Target, a COMM domain-containing protein from Cucujiformia: MSDNIQWITLNNRLQQGIKFINDLNNKKYQLLLTHIITSETNEYFTDIELRKLEETLKLTPNDLQLLLQSLGYIYKQSSKVILKPTELQKQLETHLGLEQEKAEIFVKEWTLEAKKDLGNFEDRTRLDKVSWELDLQVGSDIGCQLVIPSAKIQLDLAKVNGTNLKENAILEMGEDELQQLYNTLEVIQLRLDNISKN

Starting binder: SNQDIQELKKGIKYLRKLIEESDDEDEKKLLQAMIDLAEDIIKLLEAGDSPDNIKEAKKNAAKLKKKIRIYYRLFS

Here is the predicted structure of the unmutated complex.
């Protein structure tokens, strides 16, 4: 019960869906998971495919739907939050009760889909920068300078302040700084939503 | 608000530090795209609360959040 407060709620339906997932052969599980992750629709499969799955997996239509919805839900919710692969695997095993091999396959496919999103994102970023792309294109000609000035600034800060221990502490807490940026963006979105309603 | 802008500027400073420390070109490209989005959000917040600015700022914030999630999956 308390486990669900992080990114997912473990109710009785999901718990039963996870039991069906754990009973799957790992190869069938991986194929099913990959198809759900790459599917453009919430239905995932055609009626013909569903009937074949019912026979192959020896599940009733309702139990198959619960299995598919549970797996899709876990993926959707885990994709909305900041998680390291090792943390996701631990939470899948200890909080949701997914078997170790099922969790390992999940994290592998979850991570692989992020690599696809990385490639697709470059195209969208280029399209979305119309209003200031001229400044960025000039900066691209000077892109090495941007990297070099940033390194120079870091060294200057260490010298001036005499805070080498402080700089080391910042490096060790690097992921906390990204979490703070993420939280700032959530606050900004909420503040902007309130302005839109008024 | 000015506080939101200052927090975004702190984030940009940290992202530039991550670029300096990286030897992975894909990591650096992702981090630079994150900086670009944060700078766009700052410009939109400074431009005022017009409906178009609000819509674009929310869109860019969602994109930046997604890139941060991707970063954690691939490079942390």
């Amino acid at each position: 019960m308390s486990d669900n407060i992080q990114w997912i709620t473990l109710n009785n339906r999901l718990q039963q869906g996870i039991k069906f997932i754990n009973d799957l052969n790992n190869k069938k599980y991986q194929l099913l998971l990959t198809h759900i992750i790459t599917s453009e629709t919430n239905e995932y499969f055609t009626d013909i495919e569903l009937r074949k799955l019912e026979e192959t997996l020896k599940l009733t239509p309702n139990d198959l739907q619960l299995l598919l919805q549970s797996l899709g839900y876990i993926y959707k919710q885990s994709s909305k939050v900041i998680l390291k692969p090792t943390e996701l695997q631990k939470q899948l095993e200890t909080h949701l009760g997914l078997e170790q091999e099922k969790a390992e396959i999940f994290v592998k496919e979850w991570t692989l889909e992020a690599k696809k999103d990385l490639g697709n994102f470059e195209d969208r970023t280029r399209l979305d920068k119309v209003s200031w792309e001229l400044d960025l294109q000039v900066g691209s000609d000077i892109g090495c300078q941007l990297v070099i000035p940033s390194a120079k600034i870091q060294l200057d800060l260490a010298k001036v302040n005499g805070t080498n221990l402080k700089e080391n502490a910042i490096l060790e807490m690097g992921e906390d700084e990204l979490q703070q940026l993420y939280n700032t963006l959530e606050v900004i979105q909420l503040r902007l939503d309130n302005i839109s309603k008024n | 608000s000015n506080q939101d802008i200052q927090e975004l500027k702190k984030g940009i400073k940290y992202l530039r530090k991550l670029i300096e420390e990286s030897d992975d070109e894909d990591e650096k490209k992702l981090l630079q795209a994150m900086i670009d989005l944060a700078e766009d959000i700052i410009k939109l917040l400074e431009a005022g609360d017009s409906p178009d600015n609000i819509k674009e700022a929310k869109k860019n914030a969602a994109k930046l959040k997604k890139k941060i999630r991707i970063y954690y999956r691939l490079f942390s």

The site is mostly helical. One side runs from target residues G174 to S196 and mixes hydrophobic side chains with charged ones. The other includes S78 to P85 and a helical stretch from W110 to E122. The three-helix binder meets it mainly through helix 3. Binder positions run from 1 to 76, and every higher number belongs to the target. All structures and outcomes here come from computer prediction, not from laboratory measurement.

## Design 1

Q: Are L to Y at position 37 and R to W at position 73 predicted to improve binding, or are they a liability?

A: They are a large predicted liability. In the parent sequence, the best design so far, R73 hydrogen-bonds to the target's S79 backbone and lies against W110 and A114, while L37 makes no lasting contact. The variant has no reliable pose, and either mutation could be responsible.

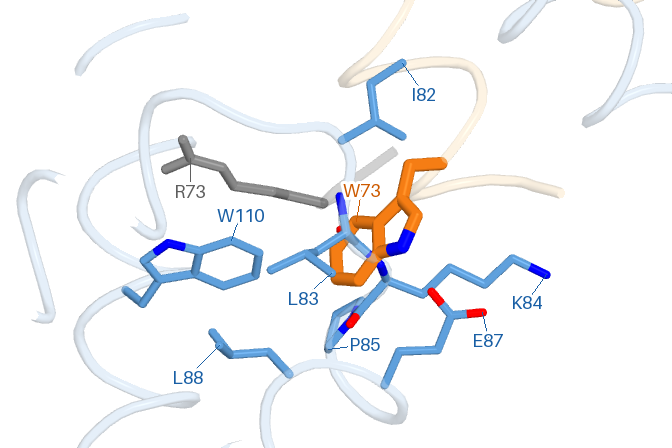
R to W at position 73, overlaid on the parent pose near L83, P85 and W110, with the old side chain gray, the new one orange and target residues blue. Each close-up shows one of several predicted models, with close polar atoms joined by dashes; the description keeps to bonds found in a majority of the models.

## Design 2

Q: Is S to Q at position 1 favourable or unfavourable for predicted binding?

A: Neither; it looks neutral. S1 only grazes the target's R191, and Q1 finds no regular partner. The pose moves, but this terminal position appears to contribute little.

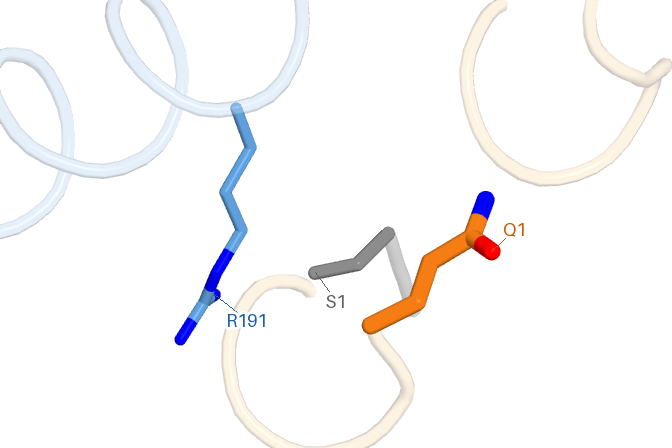
S to Q at position 1, with target residue R191.

## Design 3

Q: Should K to I at position 17 with E to L at position 56 be considered a downgrade from the parent sequence?

A: No, the prediction is essentially a lateral move. Neither position, in helix 1 or helix 3, holds a contact with the target before or after, so the added hydrophobic surface seems to go unused.

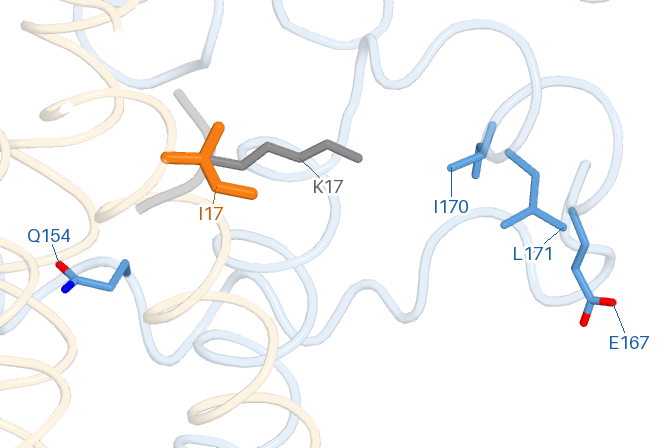
K to I at position 17, with target residues E167, I170 and L171.

## Design 4

Q: Does R to V at position 73 improve modelled binding, or is it a liability?

A: It's a liability in the model. V73 still touches the target's W110 and A114 and adds T111, but it loses S79. Valine's short, nonpolar side chain cannot hydrogen-bond to the target backbone, which probably explains the cost.

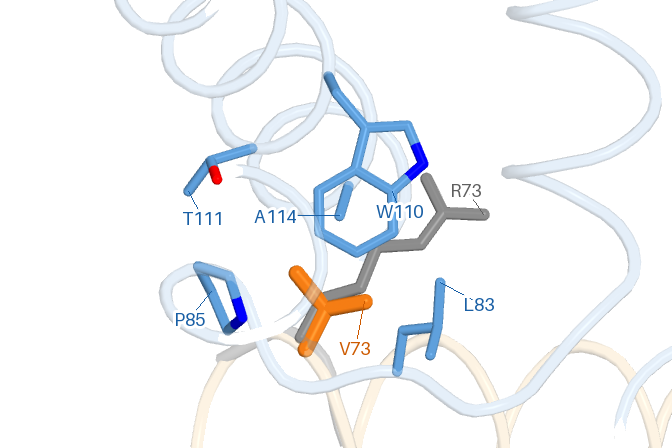
R to V at position 73, with the parent overlaid on the new pose near W110, T111 and A114.

## Design 5

Q: Are D to F at position 4 and K to R at position 67 favourable or unfavourable for predicted binding?

A: Favourable, and this becomes the parent sequence. In helix 1, D4 touches the target's I188 and forms a salt bridge with R191. F4 gives up that bridge but rests against V187, I188 and R191, plausibly burying more hydrophobic surface. R67 keeps the lysine's contact with F121, and binder I70 gains A114 and F121. Neither mutation is tested alone, so they share the credit.

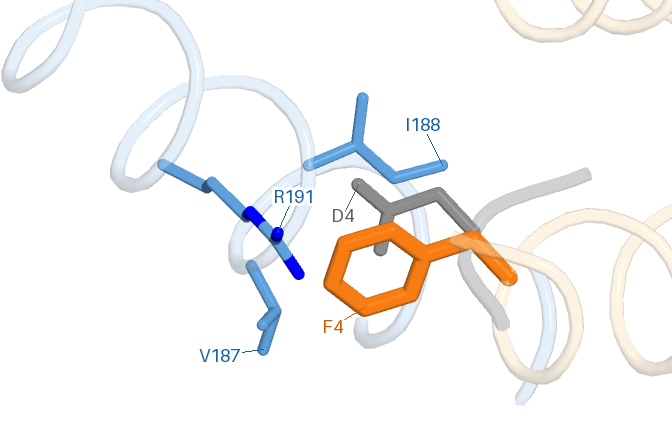
D to F at position 4, with target residues V187, I188 and R191.

## Design 6

Q: Is Y to F at position 72 a downgrade from the parent sequence?

A: No, it is a predicted upgrade and is carried forward. Y72, in helix 3, touches the target's I82 and L178 and hydrogen-bonds to the E175 backbone. F72 loses that bond but nestles among I82, K84, E175 and L178. This partly hydrophobic spot apparently suits a plain ring better than one carrying a hydroxyl.

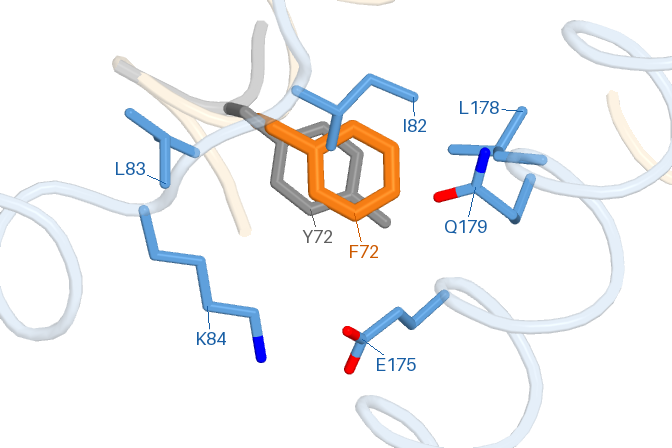
Y to F at position 72, with target residues I82, K84, E175 and L178.

## Design 7

Q: Do K to R at position 10 and D to N at position 26 improve computed binding, or are they a liability?

A: Neither; the computed result is neutral. R10 forms a salt bridge with the target's E177 that K10 lacks, while position 26 only brushes L118 either way. Binder E7 gains a hydrogen bond to T184, and F72 loses E175. The new polar contacts bring no net gain, perhaps because water competes for them.

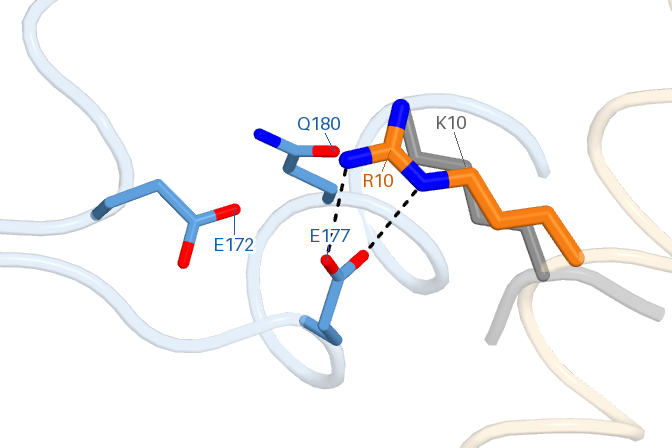
K to R at position 10, with target residues E172, E177 and Q180.

## Design 8

Q: Is L to Y at position 30 favourable or unfavourable for predicted binding?

A: Strongly unfavourable. Both residues reach from helix 2 to the target's L118 and F121. With tyrosine, however, binder I70 loses F121 and F75 loses L118, although K66 gains a salt bridge with D117. The larger ring may crowd its neighbours off this hydrophobic patch.

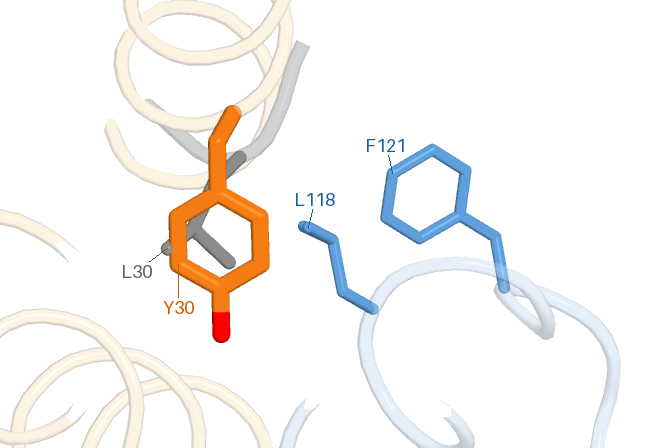
L to Y at position 30, with target residues L118 and F121.

## Design 9

Q: Should K to G at position 58 count as a downgrade from the parent sequence?

A: Yes, a large predicted downgrade. K58 lies against the target's L192 and pairs its charge with D193. Glycine keeps only the backbone hydrogen bond to Q189. The lost side-chain contacts are a likely cause, and glycine may also loosen helix 3.

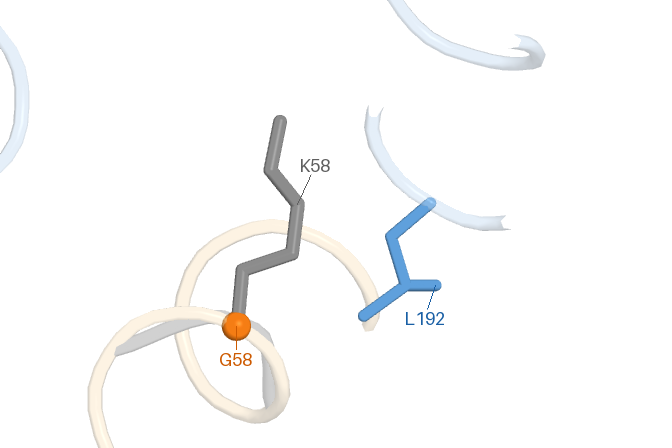
K to G at position 58, with the parent overlaid on the new pose near L192.

## Design 10

Q: Are K to R at position 65 and R to I at position 67 expected to improve binding, or are they a liability?

A: They are expected to be a serious liability. R65 keeps the lysine's contacts with the target's Y182, L185, E186 and Q189, and I67 still meets F121. Yet the pose shifts: binder A61 loses Q189 and I70 loses A114 and F121, while A33 picks up F121 and K58 presses on Q189. The rearrangement may be the cost, but it cannot be pinned on either mutation.

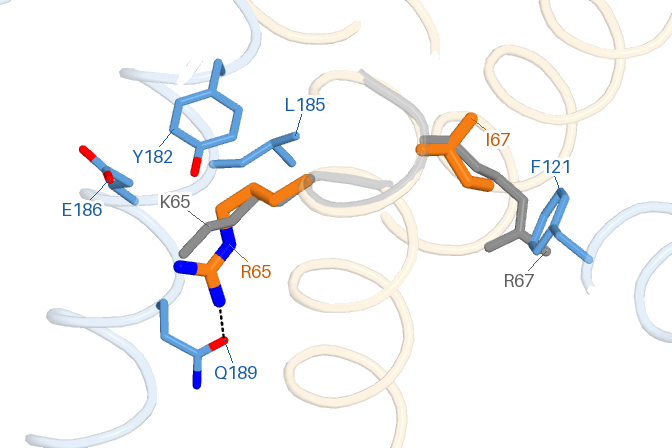
K to R at position 65 and R to I at position 67, with the parent overlaid on the new pose near F121, Y182, L185, E186 and Q189.

## Design 11

Q: Are Y to F at position 14 and L to I at position 74 favourable or unfavourable in the prediction?

A: Neither; they look neutral, though the pose moves. F14 keeps the tyrosine's packing with the target's G174, E177 and L178 but drops its hydrogen bond to the G174 backbone, which seems dispensable. I74, like leucine, touches A114, K115 and L118.

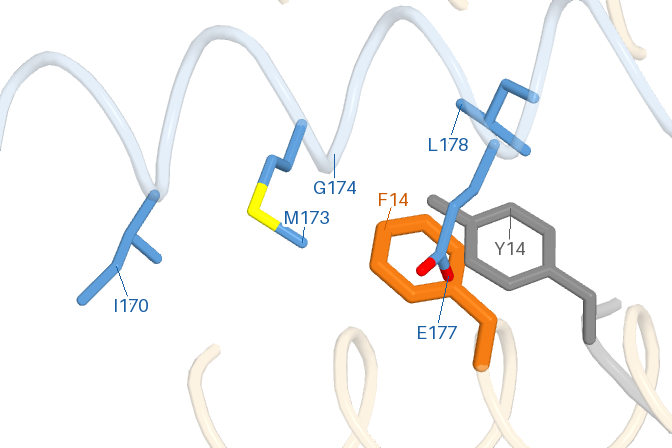
Y to F at position 14, with target residues G174, E177 and L178.

## Design 12

Q: Is Y to K at position 14 with A to V at position 61 a downgrade from the parent sequence?

A: No, it is modelled as a sideways step. K14 trades the G174 hydrogen bond and L178 contact for a salt bridge with the target's E177, and binder L15 takes up L178. Position 61 switches from Q189 to L185. Gains and losses may cancel, and position 14 does not appear to need a ring.

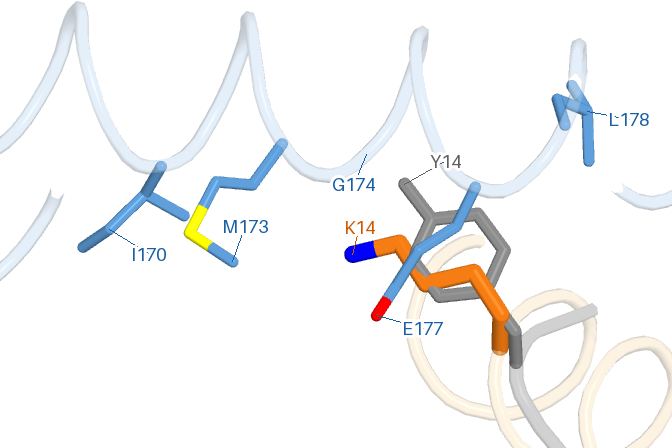
Y to K at position 14, with target residues G174, E177 and L178.

## Design 13

Q: Do D to E at position 36 and I to Y at position 70 improve predicted binding, or are they a liability?

A: Neither; the pair comes out neutral. Position 36 loses its salt bridge with the target's R124 and only skims K129. Y70 keeps the isoleucine's contacts with A114 and F121 and adds a hydrogen bond to D117. As the pose shifts, binder L30 loses F121 and R73 moves its hydrogen bond from the S79 backbone to that of W110. These exchanges seem to balance.

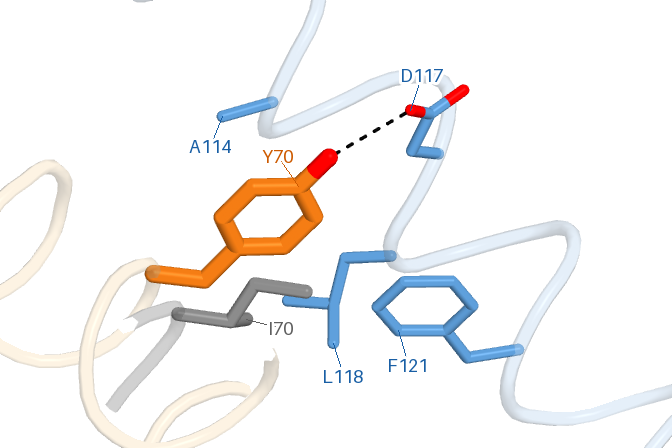
I to Y at position 70, with target residues A114, D117, L118 and F121.

## Design 14

Q: Is N to Y at position 60 favourable or unfavourable for modelled binding?

A: Neither; the model shows little change. Although it sits in helix 3, position 60 has no persistent target contact with either side chain.

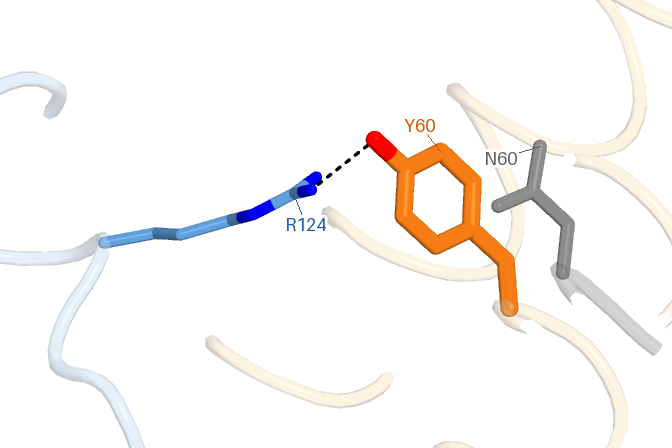
N to Y at position 60, with target residue R124.

## Design 15

Q: Would D to L at position 49 with L to F at position 74 be a downgrade from the parent sequence?

A: Yes, a steep predicted downgrade, with no dependable pose. In the parent, loop residue D49 hardly reaches the target's I195, while L74 fits against A114, K115 and L118. A ring may be too bulky where isoleucine is tolerated, but the loop mutation could also be responsible.

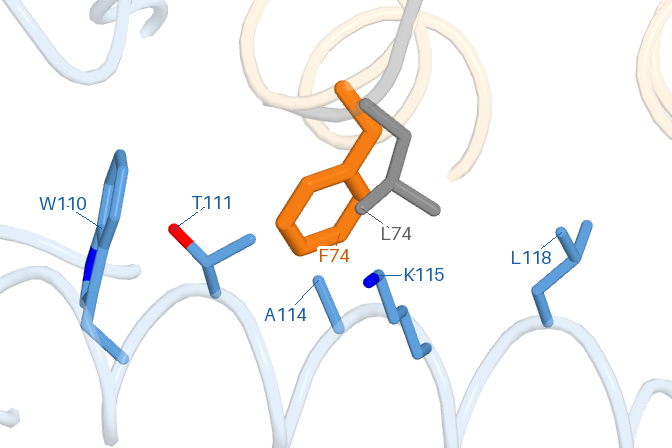
L to F at position 74, overlaid on the parent pose near A114, K115 and L118.

## Design 16

Q: Are Y to T at position 14 and R to Y at position 73 predicted to improve binding, or are they a liability?

A: They improve predicted binding, and both enter the parent sequence. Y73 keeps the arginine's contacts with the target's S79, W110 and A114, adds L83, and hydrogen-bonds to the backbone of S78, S79 and V81. Its ring and hydroxyl plausibly suit a hydrophobic niche edged by backbone groups. T14 hydrogen-bonds to E177 instead of G174 and leaves L178, which binder L15 and L18 now touch. K66 also gains a salt bridge with D117. Neither mutation's share is isolated.

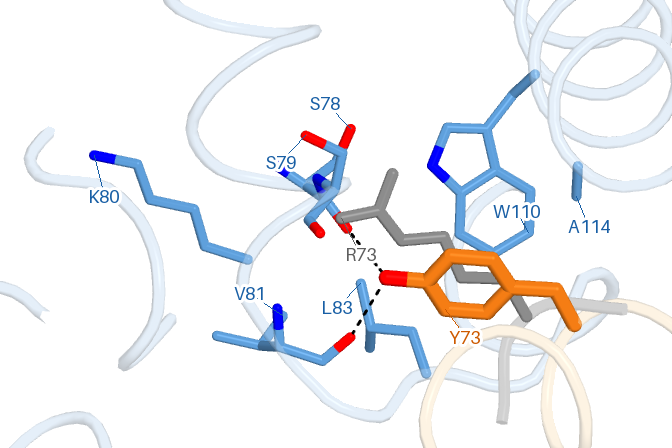
R to Y at position 73, with target residues S78, S79, V81, L83, W110 and A114.

## Design 17

Q: Are K to Y at position 58 and S to R at position 76 favourable or unfavourable for predicted binding?

A: Highly unfavourable, and no trustworthy pose emerges. Tyrosine cannot reproduce K58's salt bridge with the target's D193. Replacing S76, which touches K84, with arginine could bring like charges together. Either might explain the result.

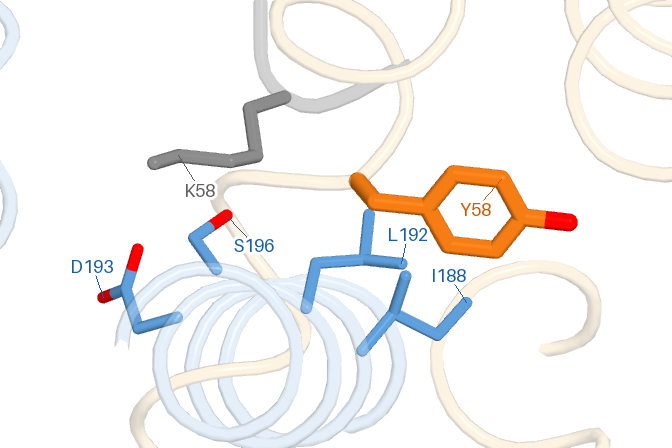
K to Y at position 58, overlaid on the parent pose near L192, D193 and S196.

## What the target wants

The best overall is design 16, which has a confidently modelled interface and is predicted to bind far better than the start. It carries F4, T14, R67, F72 and Y73.

Final binder: SNQFIQELKKGIKTLRKLIEESDDEDEKKLLQAMIDLAEDIIKLLEAGDSPDNIKEAKKNAAKLKKRIRIYFYLFS

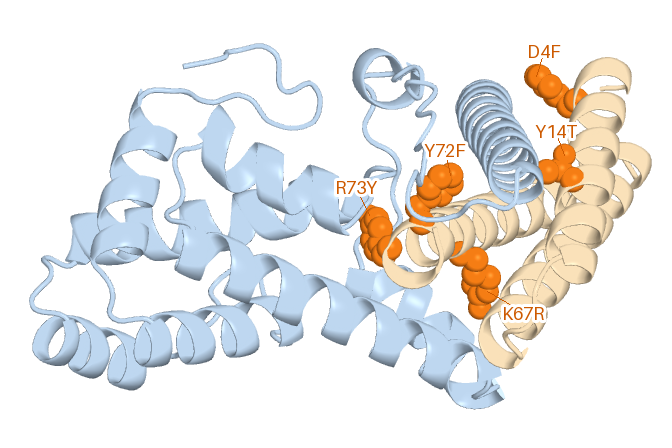
The final complex, with the target pale blue, the binder pale orange and side chains that differ from the start as orange spheres.

The predictions favour an interface carried by helix 3. Binder K58 pairs with the target's D193, K65 with E186, and R69 hydrogen-bonds to S79 and Y182. Hydrophobic L64, I68 and Y71 cover the target's L185, L181 and L178. Position 72 prefers phenylalanine to tyrosine, while position 73 seems to need both packing and a hydrogen bond to the target backbone, as tyrosine provides. Aliphatic residues at 30 and 74 suit the patch around L118. In helix 1, the favoured designs place a ring at 4, and position 14 accepts varied side chains.

The predictions argue against tyrosine at 30, glycine at 58 and valine at 73. The paired mutations of designs 1, 10, 15 and 17 are also best avoided, though their individual effects are unknown. Adding hydrophobic or larger side chains away from the interface, as at 17, 56 and 60, brings no predicted gain.